The target is a GNAT family N-acetyltransferase from Streptomyces, or possibly one domain of it: MPEIDLSDRSDPSPRIRIGRARFRDVDSFVDLLSLVNPGHPVPPLVLTALALRPGRLTHGDCLCLIARSGDRVVGALMASPPRWTDTHPLRPSLVRSVLYIGGVAVASGHRSHGIATGLLNMAEQHGRHAGLRLLTLEHPPAMTEFYTRLGYSAGQERLIVALPGPALQERKMPGHLSAVKRLDLGVGLATVPGAPAAIVTDLLPGCSLPPSARYRNGRLVT

The starting design is an 85-residue minibinder: DGEFFSEYLKKLKKAVKKSFKWIEKSKGSPHIKRQQLEYLYSDVKRAVEKLLYYAKDEKEREEVLEFFEEFLEELDKAWKKVNKE

In silico complex, binder last:
Amino acid sequence: MPEIDLSDRSDPSPRIRIGRARFRDVDSFVDLLSLVNPGHPVPPLVLTALALRPGRLTHGDCLCLIARSGDRVVGALMASPPRWTDTHPLRPSLVRSVLYIGGVAVASGHRSHGIATGLLNMAEQHGRHAGLRLLTLEHPPAMTEFYTRLGYSAGQERLIVALPGPALQERKMPGHLSAVKRLDLGVGLATVPGAPAAIVTDLLPGCSLPPSARYRNGRLVT
Amino acid sequence: DGEFFSEYLKKLKKAVKKSFKWIEKSKGSPHIKRQQLEYLYSDVKRAVEKLLYYAKDEKEREEVLEFFEEFLEELDKAWKKVNKE
């Protein structure tokens, strides 16, 4: 019987590796995201993004990230242009500026190991590299401090964005709050009298607010 | 490989079918359901545009266009059903 000499040449615990999901990850990706959004189908464009897997995030595309512990998928993040951009006349400009993080899920038993933070940081890196200026998301109230520590303006009653023409005011999921993170110092967050949330300004050229701006009867008035 | 492309389209068709069912079962008003159908159209149209851009040959292009034609037929049926509510 041959003798085998074994040497331990690896870390006793696997490192967490975060990167873009591949098409072969689709079932694990969908299963994890179903934990935070039961019953919601994965958008068809996500399947296409997994199949094509471009080297960089391109404007208007989905970003799909996965976290692995060894060979096991333990986290997932999905990001895409916000739905309010889909029919907006300025969509070509908006998809170059803003990205919505639609889901962040971490497997049970791995949640205290910084996986969600790692996924969010990687999404931010991809967004900055693509020249995006703003990240948006919705979160349960209990997560307000978590996102605040990550540099988000979190805990907002809604998303309000100053745009050419009428300002955007998007209703959030019931029971959720809005958060934004500026990736570009040229984007502003303004406190306006009467507003239920800070207003994102200068997301696009010409979207500053004058000092006289106020929020009345559910509308931004200048 | 044609087997991979066919399996991808099969998964995409299944996801679209689930999306139509989810919209039909949702608690939203007809206005909200129409908006959800518009979002689905937008997602699928953009997916088809990307697939056509990356298609390697005429067989792959034809399969993508067949999928899109079938999708548009199902979208029209769903749209009409919501408008009767």

The site combines a largely nonpolar surface, formed by target F23, V26 and the stretch from P41 to L52, with a charged region around target R83, D86 and R91. The binder's first helix lies against target F23, P41 and P44, while its second spans target P44, L45 and T48 and reaches the charged region. Nothing here has been assayed, and all structures and effects on binding are model predictions. Each round makes substitutions in the best design so far and is judged against it.

Y8L in the binder is expected to raise affinity greatly. In the first helix, the tyrosine touches target F23, L47, T48 and A51 and hydrogen-bonds to T48; the leucine retains only F23 and A51. Meanwhile, binder K18 reaches target P41, and binder D43 gains a hydrogen bond to the backbone of target L45. The smaller side chain may let the helices settle more favorably, and it is carried forward.

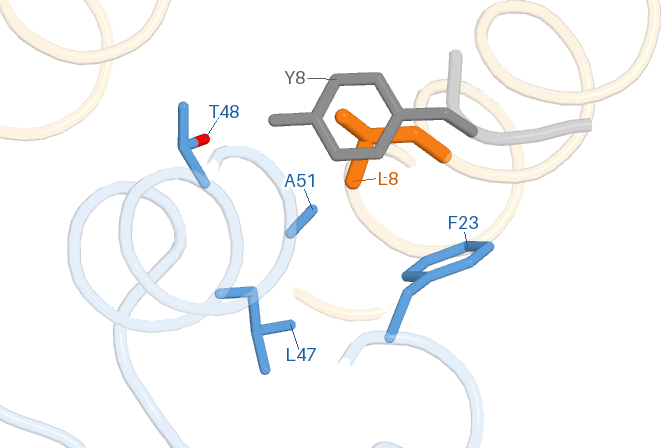
Y8L beside target F23, L47, T48 and A51, with the old side chain in gray, the new one in orange and target residues in blue. Only one of the repeated predictions is pictured each time, with dashes for its possible hydrogen bonds; the text goes by what most predictions agree on, which may be fewer bonds.

R46Y, in the second helix, brings a probable large impairment. The arginine lies against target L45 and R91 and hydrogen-bonds to the backbone of target D86. Tyrosine removes the like-charge pairing with R91 and hydrogen-bonds to it instead, but gives up L45 and D86, while binder D43 loses its backbone bond. Those contacts apparently matter more than the relief of repulsion.

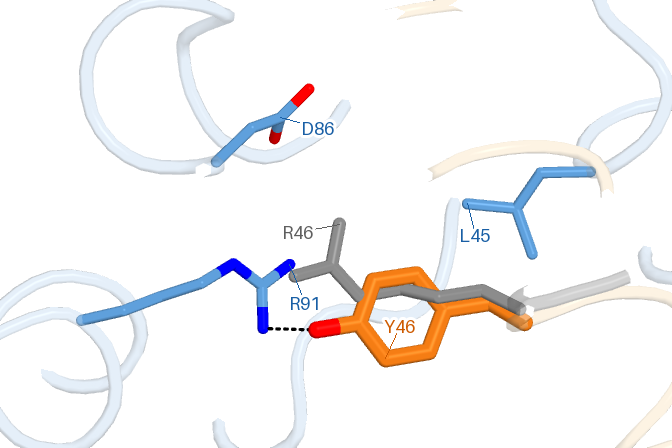
R46Y with target L45, D86 and R91.

With L8E and K11I swapped in, the binder is predicted to be much weaker. It adopts a different pose, in which E8 leaves target F23 and A51 for a salt bridge with target R53, and I11 keeps F23 but loses target V26 and D27. A charge probably suits the nonpolar surroundings of position 8 poorly, although the two effects cannot be separated.

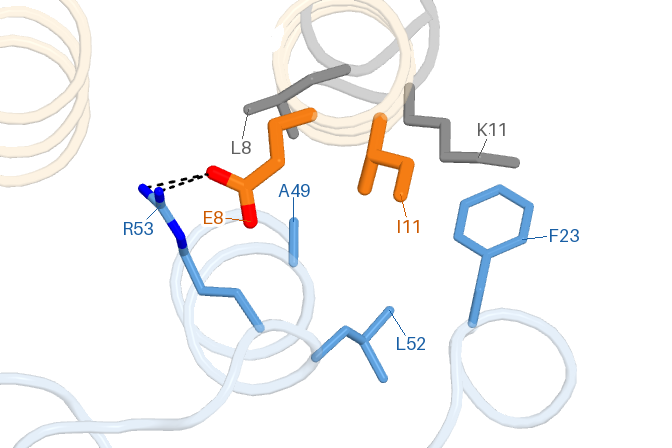
L8E and K11I near target F23, A49, L52 and R53, with the old binder laid onto the new pose.

In silico, F4Y should lower affinity. The ring, near the start of the first helix, still rests on target F23 and A51, and the added hydroxyl hydrogen-bonds to the A51 backbone. The contacts do not explain the loss, though the cost of taking a hydroxyl out of water may contribute.

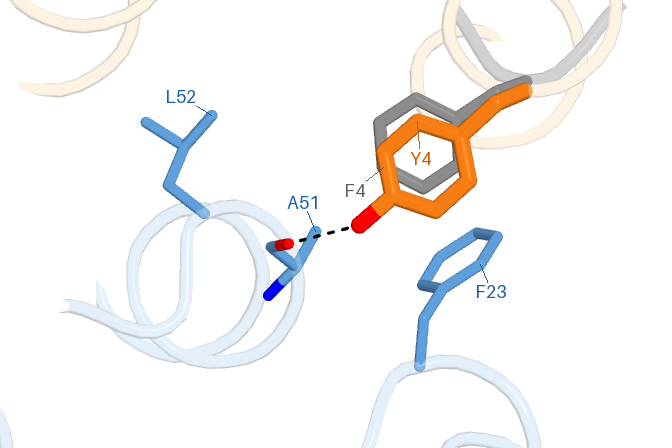
F4Y with target F23, A51 and L52.

D43N and L51G together are predicted to reduce affinity sharply. N43 preserves the backbone hydrogen bond to target L45 but cannot form the aspartate's salt bridge with target R83. G51 gives up the leucine's packing against target T48 and only grazes target L52. Glycine also tends to destabilize helices, so either substitution could contribute.

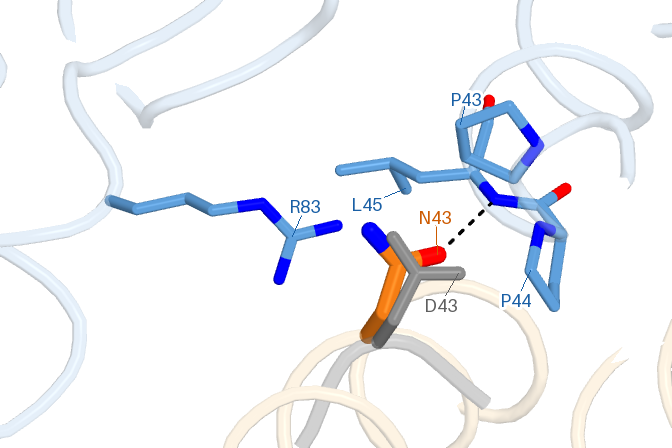
D43N with target P43, P44, L45 and R83.

The modelled effect of D43F is a severe reduction in binding. The aspartate fits against target L45, bonding to its backbone and pairing with target R83; with phenylalanine, no reliable pose emerges. A bulky ring with no hydrogen-bond acceptor seems incompatible with this polar niche.

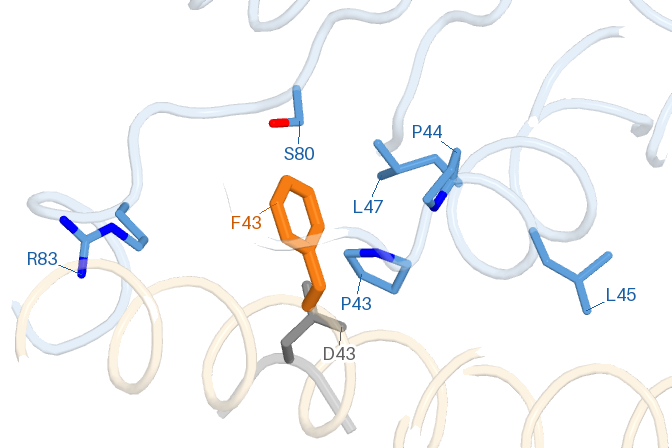
D43F among target P43, P44, L45, L47, S80 and R83.

K11L with A47S is expected to raise affinity. L11 trades the lysine's contact with target F23 and salt bridge to target D27 for packing on target L47, while keeping V26. In the second helix, S47 adds hydrogen bonds to target T48 and the L45 backbone, which alanine's methyl group cannot make. Better nonpolar packing, the new hydroxyl or both may be responsible, and both substitutions are carried forward.

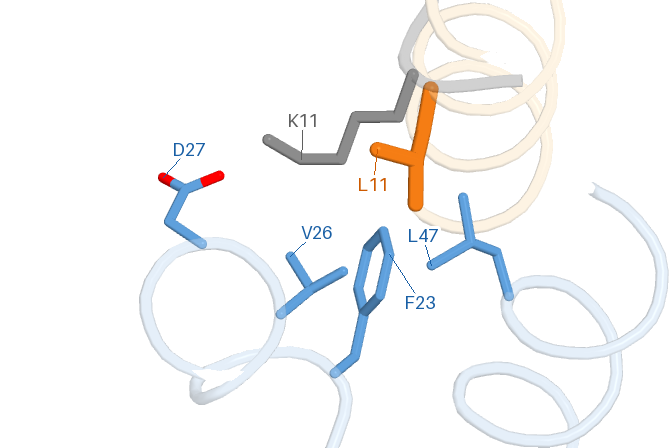
K11L with target F23, V26, D27 and L47.

For D43E with R46K, the probable result is a large impairment. Both charges are conserved, yet the model finds no dependable pose to replace the one in which D43 and R46 bond to the backbones of target L45 and D86, respectively. Side-chain length and shape appear to matter at one or both positions.

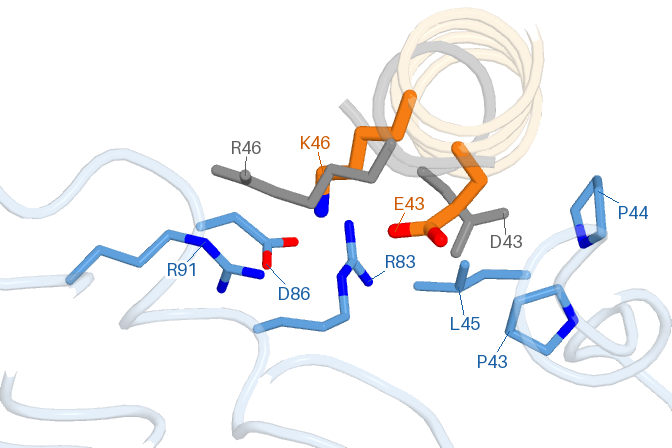
D43E and R46K with target P43, P44, L45, R83, D86 and R91.

Swapping in F4M and L12I leaves a binder predicted to bind much like the best design so far. M4 holds target F23 and A51 but loses L52, whereas I12 keeps target P44 and adds L47. These nonpolar exchanges may be tolerated or may offset each other, and neither is retained.

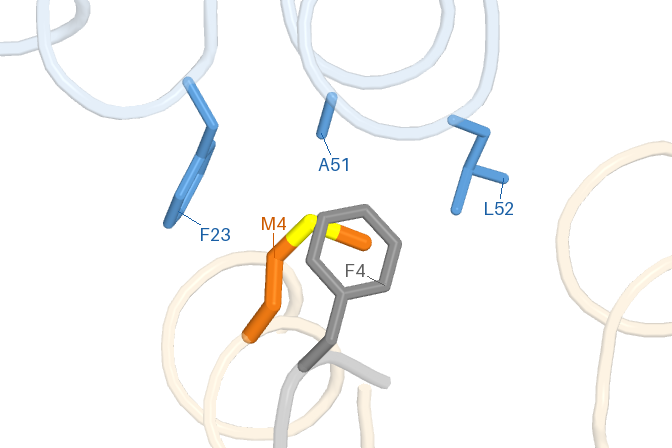
F4M with target F23, A51 and L52.

Computationally, S19E with D43E should lower affinity. Where the serine in the first helix hardly reaches target P41 and P44, E19 packs on both and forms a salt bridge with target R83. E43 also pairs with R83, but loses the packing on target P44 and L45 and the backbone hydrogen bond, and lies near the like-charged target D86. Salt bridges to R83 seem unable to replace the shorter aspartate's fit.

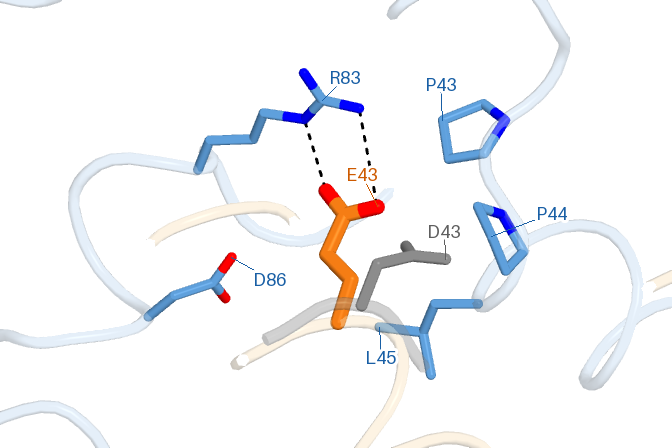
D43E with target P43, P44, L45, R83 and D86.

E7R is predicted to preserve affinity. Glutamate and arginine both lean on target F23 from the first helix, presumably through their aliphatic portions, so the sign of the charge appears unimportant here. The design keeps E7.

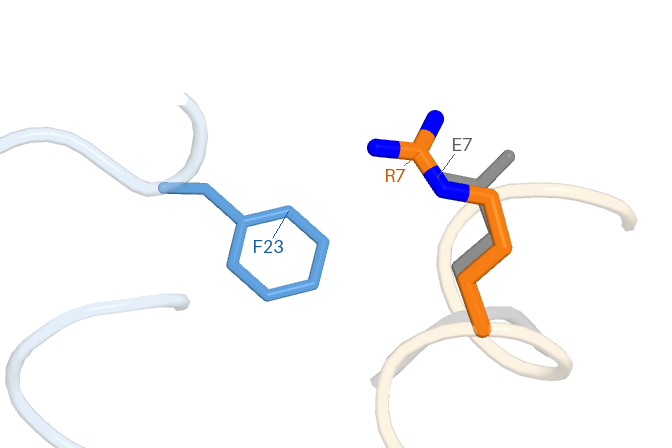
E7R beside target F23.

Y39M with L40N, in the second helix, reduces predicted binding. Methionine maintains the tyrosine's contact with target R83, but asparagine loses the leucine's hold on target P44. Binder W22 also leaves target H40 and P41, and binder S47 loses its backbone bond to target L45. Poorer nonpolar cover around the prolines is a plausible cause, though neither substitution is tested alone.

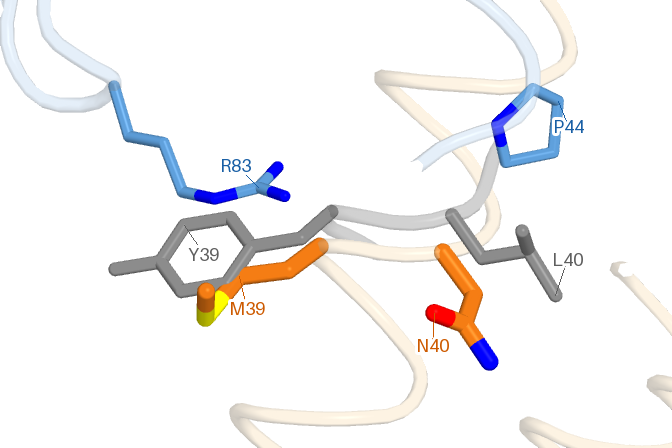
Y39M and L40N with target P44 and R83.

S42E and Y53A in the second helix are expected to raise affinity. Position 42 touches target D86 before and after, position 53 has no persistent target contact in either form, and binder Y39 gains target T87. This hardly explains the improvement, particularly with an acid placed beside D86. Glutamate and alanine both favor helices, so the benefit may arise within the binder. Both are carried forward.

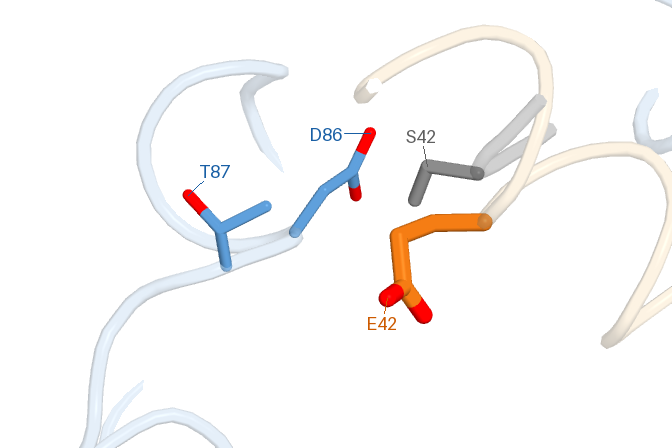
S42E with target D86 and T87.

L8A with L51I amounts to a probable impairment. I51 rests on target T48 as the leucine does, but A8 loses target F23 and A51, keeping only L52. Binder F4 loses the same partners, and binder L12 leaves target P44. Alanine may be too small to hold the first helix in place, although the isoleucine could share responsibility.

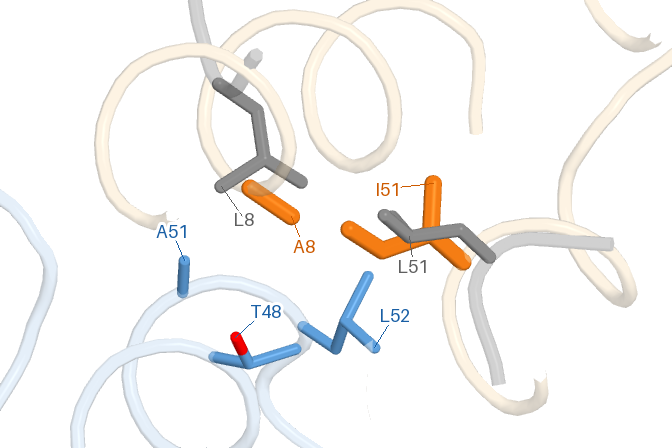
L8A and L51I near target T48, A51 and L52, with the old binder laid onto the new pose.

With A15P and L51I, the design ends up a weaker binder in the model. A15 only skims target P41, V42, P44 and L47; proline packs on L47, while I51 again keeps target T48. Binder L8 loses target F23, and binder L40 loses P44. A proline is likely to distort the first helix, but the isoleucine is common to this loss and the previous one and cannot be excluded.

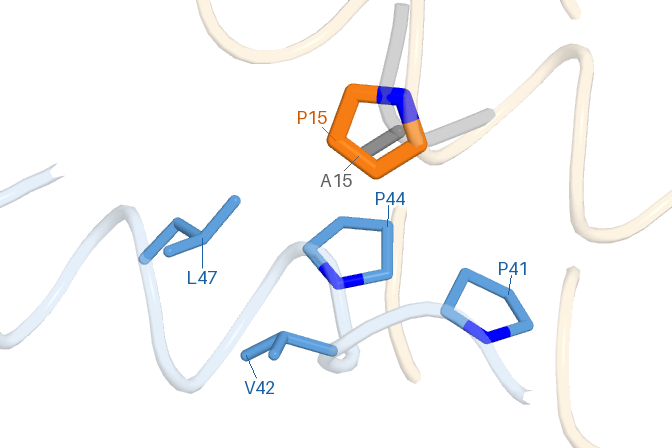
A15P with target P41, V42, P44 and L47.

In silico, F4M with D43N should lower affinity. M4 again loses target L52, and N43 keeps its backbone bond to target L45 but loses target P44 and the salt bridge to R83. Binder S47 also releases the L45 backbone. Since F4M appears in an earlier neutral pair, the loss may stem from the asparagine or from the combination.

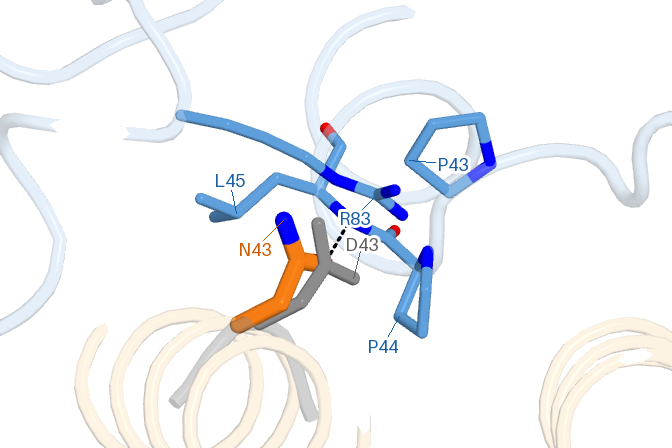
D43N, here paired with F4M, beside target P43, P44, L45 and R83.

E42R is predicted to leave affinity about unchanged. The arginine adds a salt bridge with target D86 and touches target T87, while binder Y39 loses T87. The complementary charge brings no evident gain, perhaps because water competes for the pair, and E42 stays.

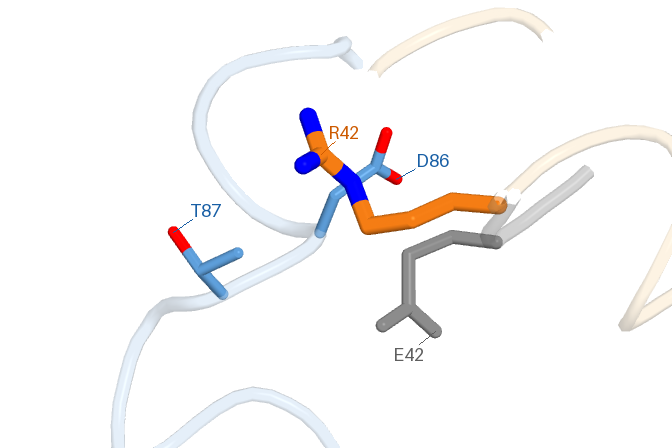
E42R with target D86 and T87.

K18G with D43N essentially leaves modelled binding as it was. G18 gives up most of the lysine's contact with target P41, and N43 again loses target P44 and R83 while retaining the L45 backbone bond. The R83 salt bridge is therefore dispensable in at least this setting, which cautions against blaming asparagine alone for the earlier losses. Neither substitution is retained.

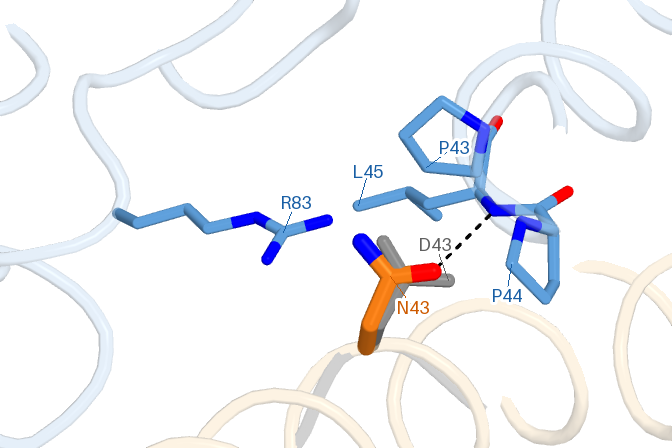
D43N, here paired with K18G, beside target P43, P44, L45 and R83.

The best design overall carries Y8L, K11L, S42E, A47S and Y53A, and is predicted to bind far better than the starting design, with a confidently modelled interface: DGEFFSELLKLLKKAVKKSFKWIEKSKGSPHIKRQQLEYLYEDVKRSVEKLLAYAKDEKEREEVLEFFEEFLEELDKAWKKVNKE

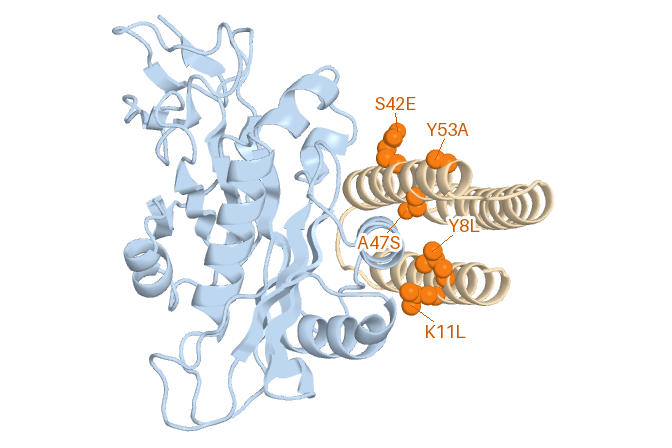
The whole final complex, with the target in pale blue, the binder in pale orange and side chains that differ from the start as orange spheres.

The predictions favor a binder that covers the nonpolar surface with well-sized hydrophobic side chains. On the first helix, this means phenylalanine at position 4 and, most clearly, leucine at position 8 against target F23, A51 and L52, with leucine at 11 against target V26 and L47. Binder L12, L40 and V44 surround target P44, W22 covers target H40 and P41, and L51 rests on target T48.

On the second helix, the predictions favor precise polar contacts. Position 43 wants a short side chain that accepts a hydrogen bond from the target L45 backbone, preferably aspartate, which also pairs with target R83. Arginine suits position 46, between target L45, D86 and R91, and serine at 47, introduced together with L11, bonds to target L45 and T48. Positions 7 and 42 tolerate either charge.

The predictions disfavor tyrosine at 4, 8 or 46 and phenylalanine at 43. On the less certain evidence of paired substitutions, they also disfavor glutamate at 8 or 43, alanine at 8, proline at 15, asparagine at 40, and glycine or isoleucine at 51. An added hydrogen bond or salt bridge does not by itself improve predicted binding to this target, where the fit of the side chain appears to count for more.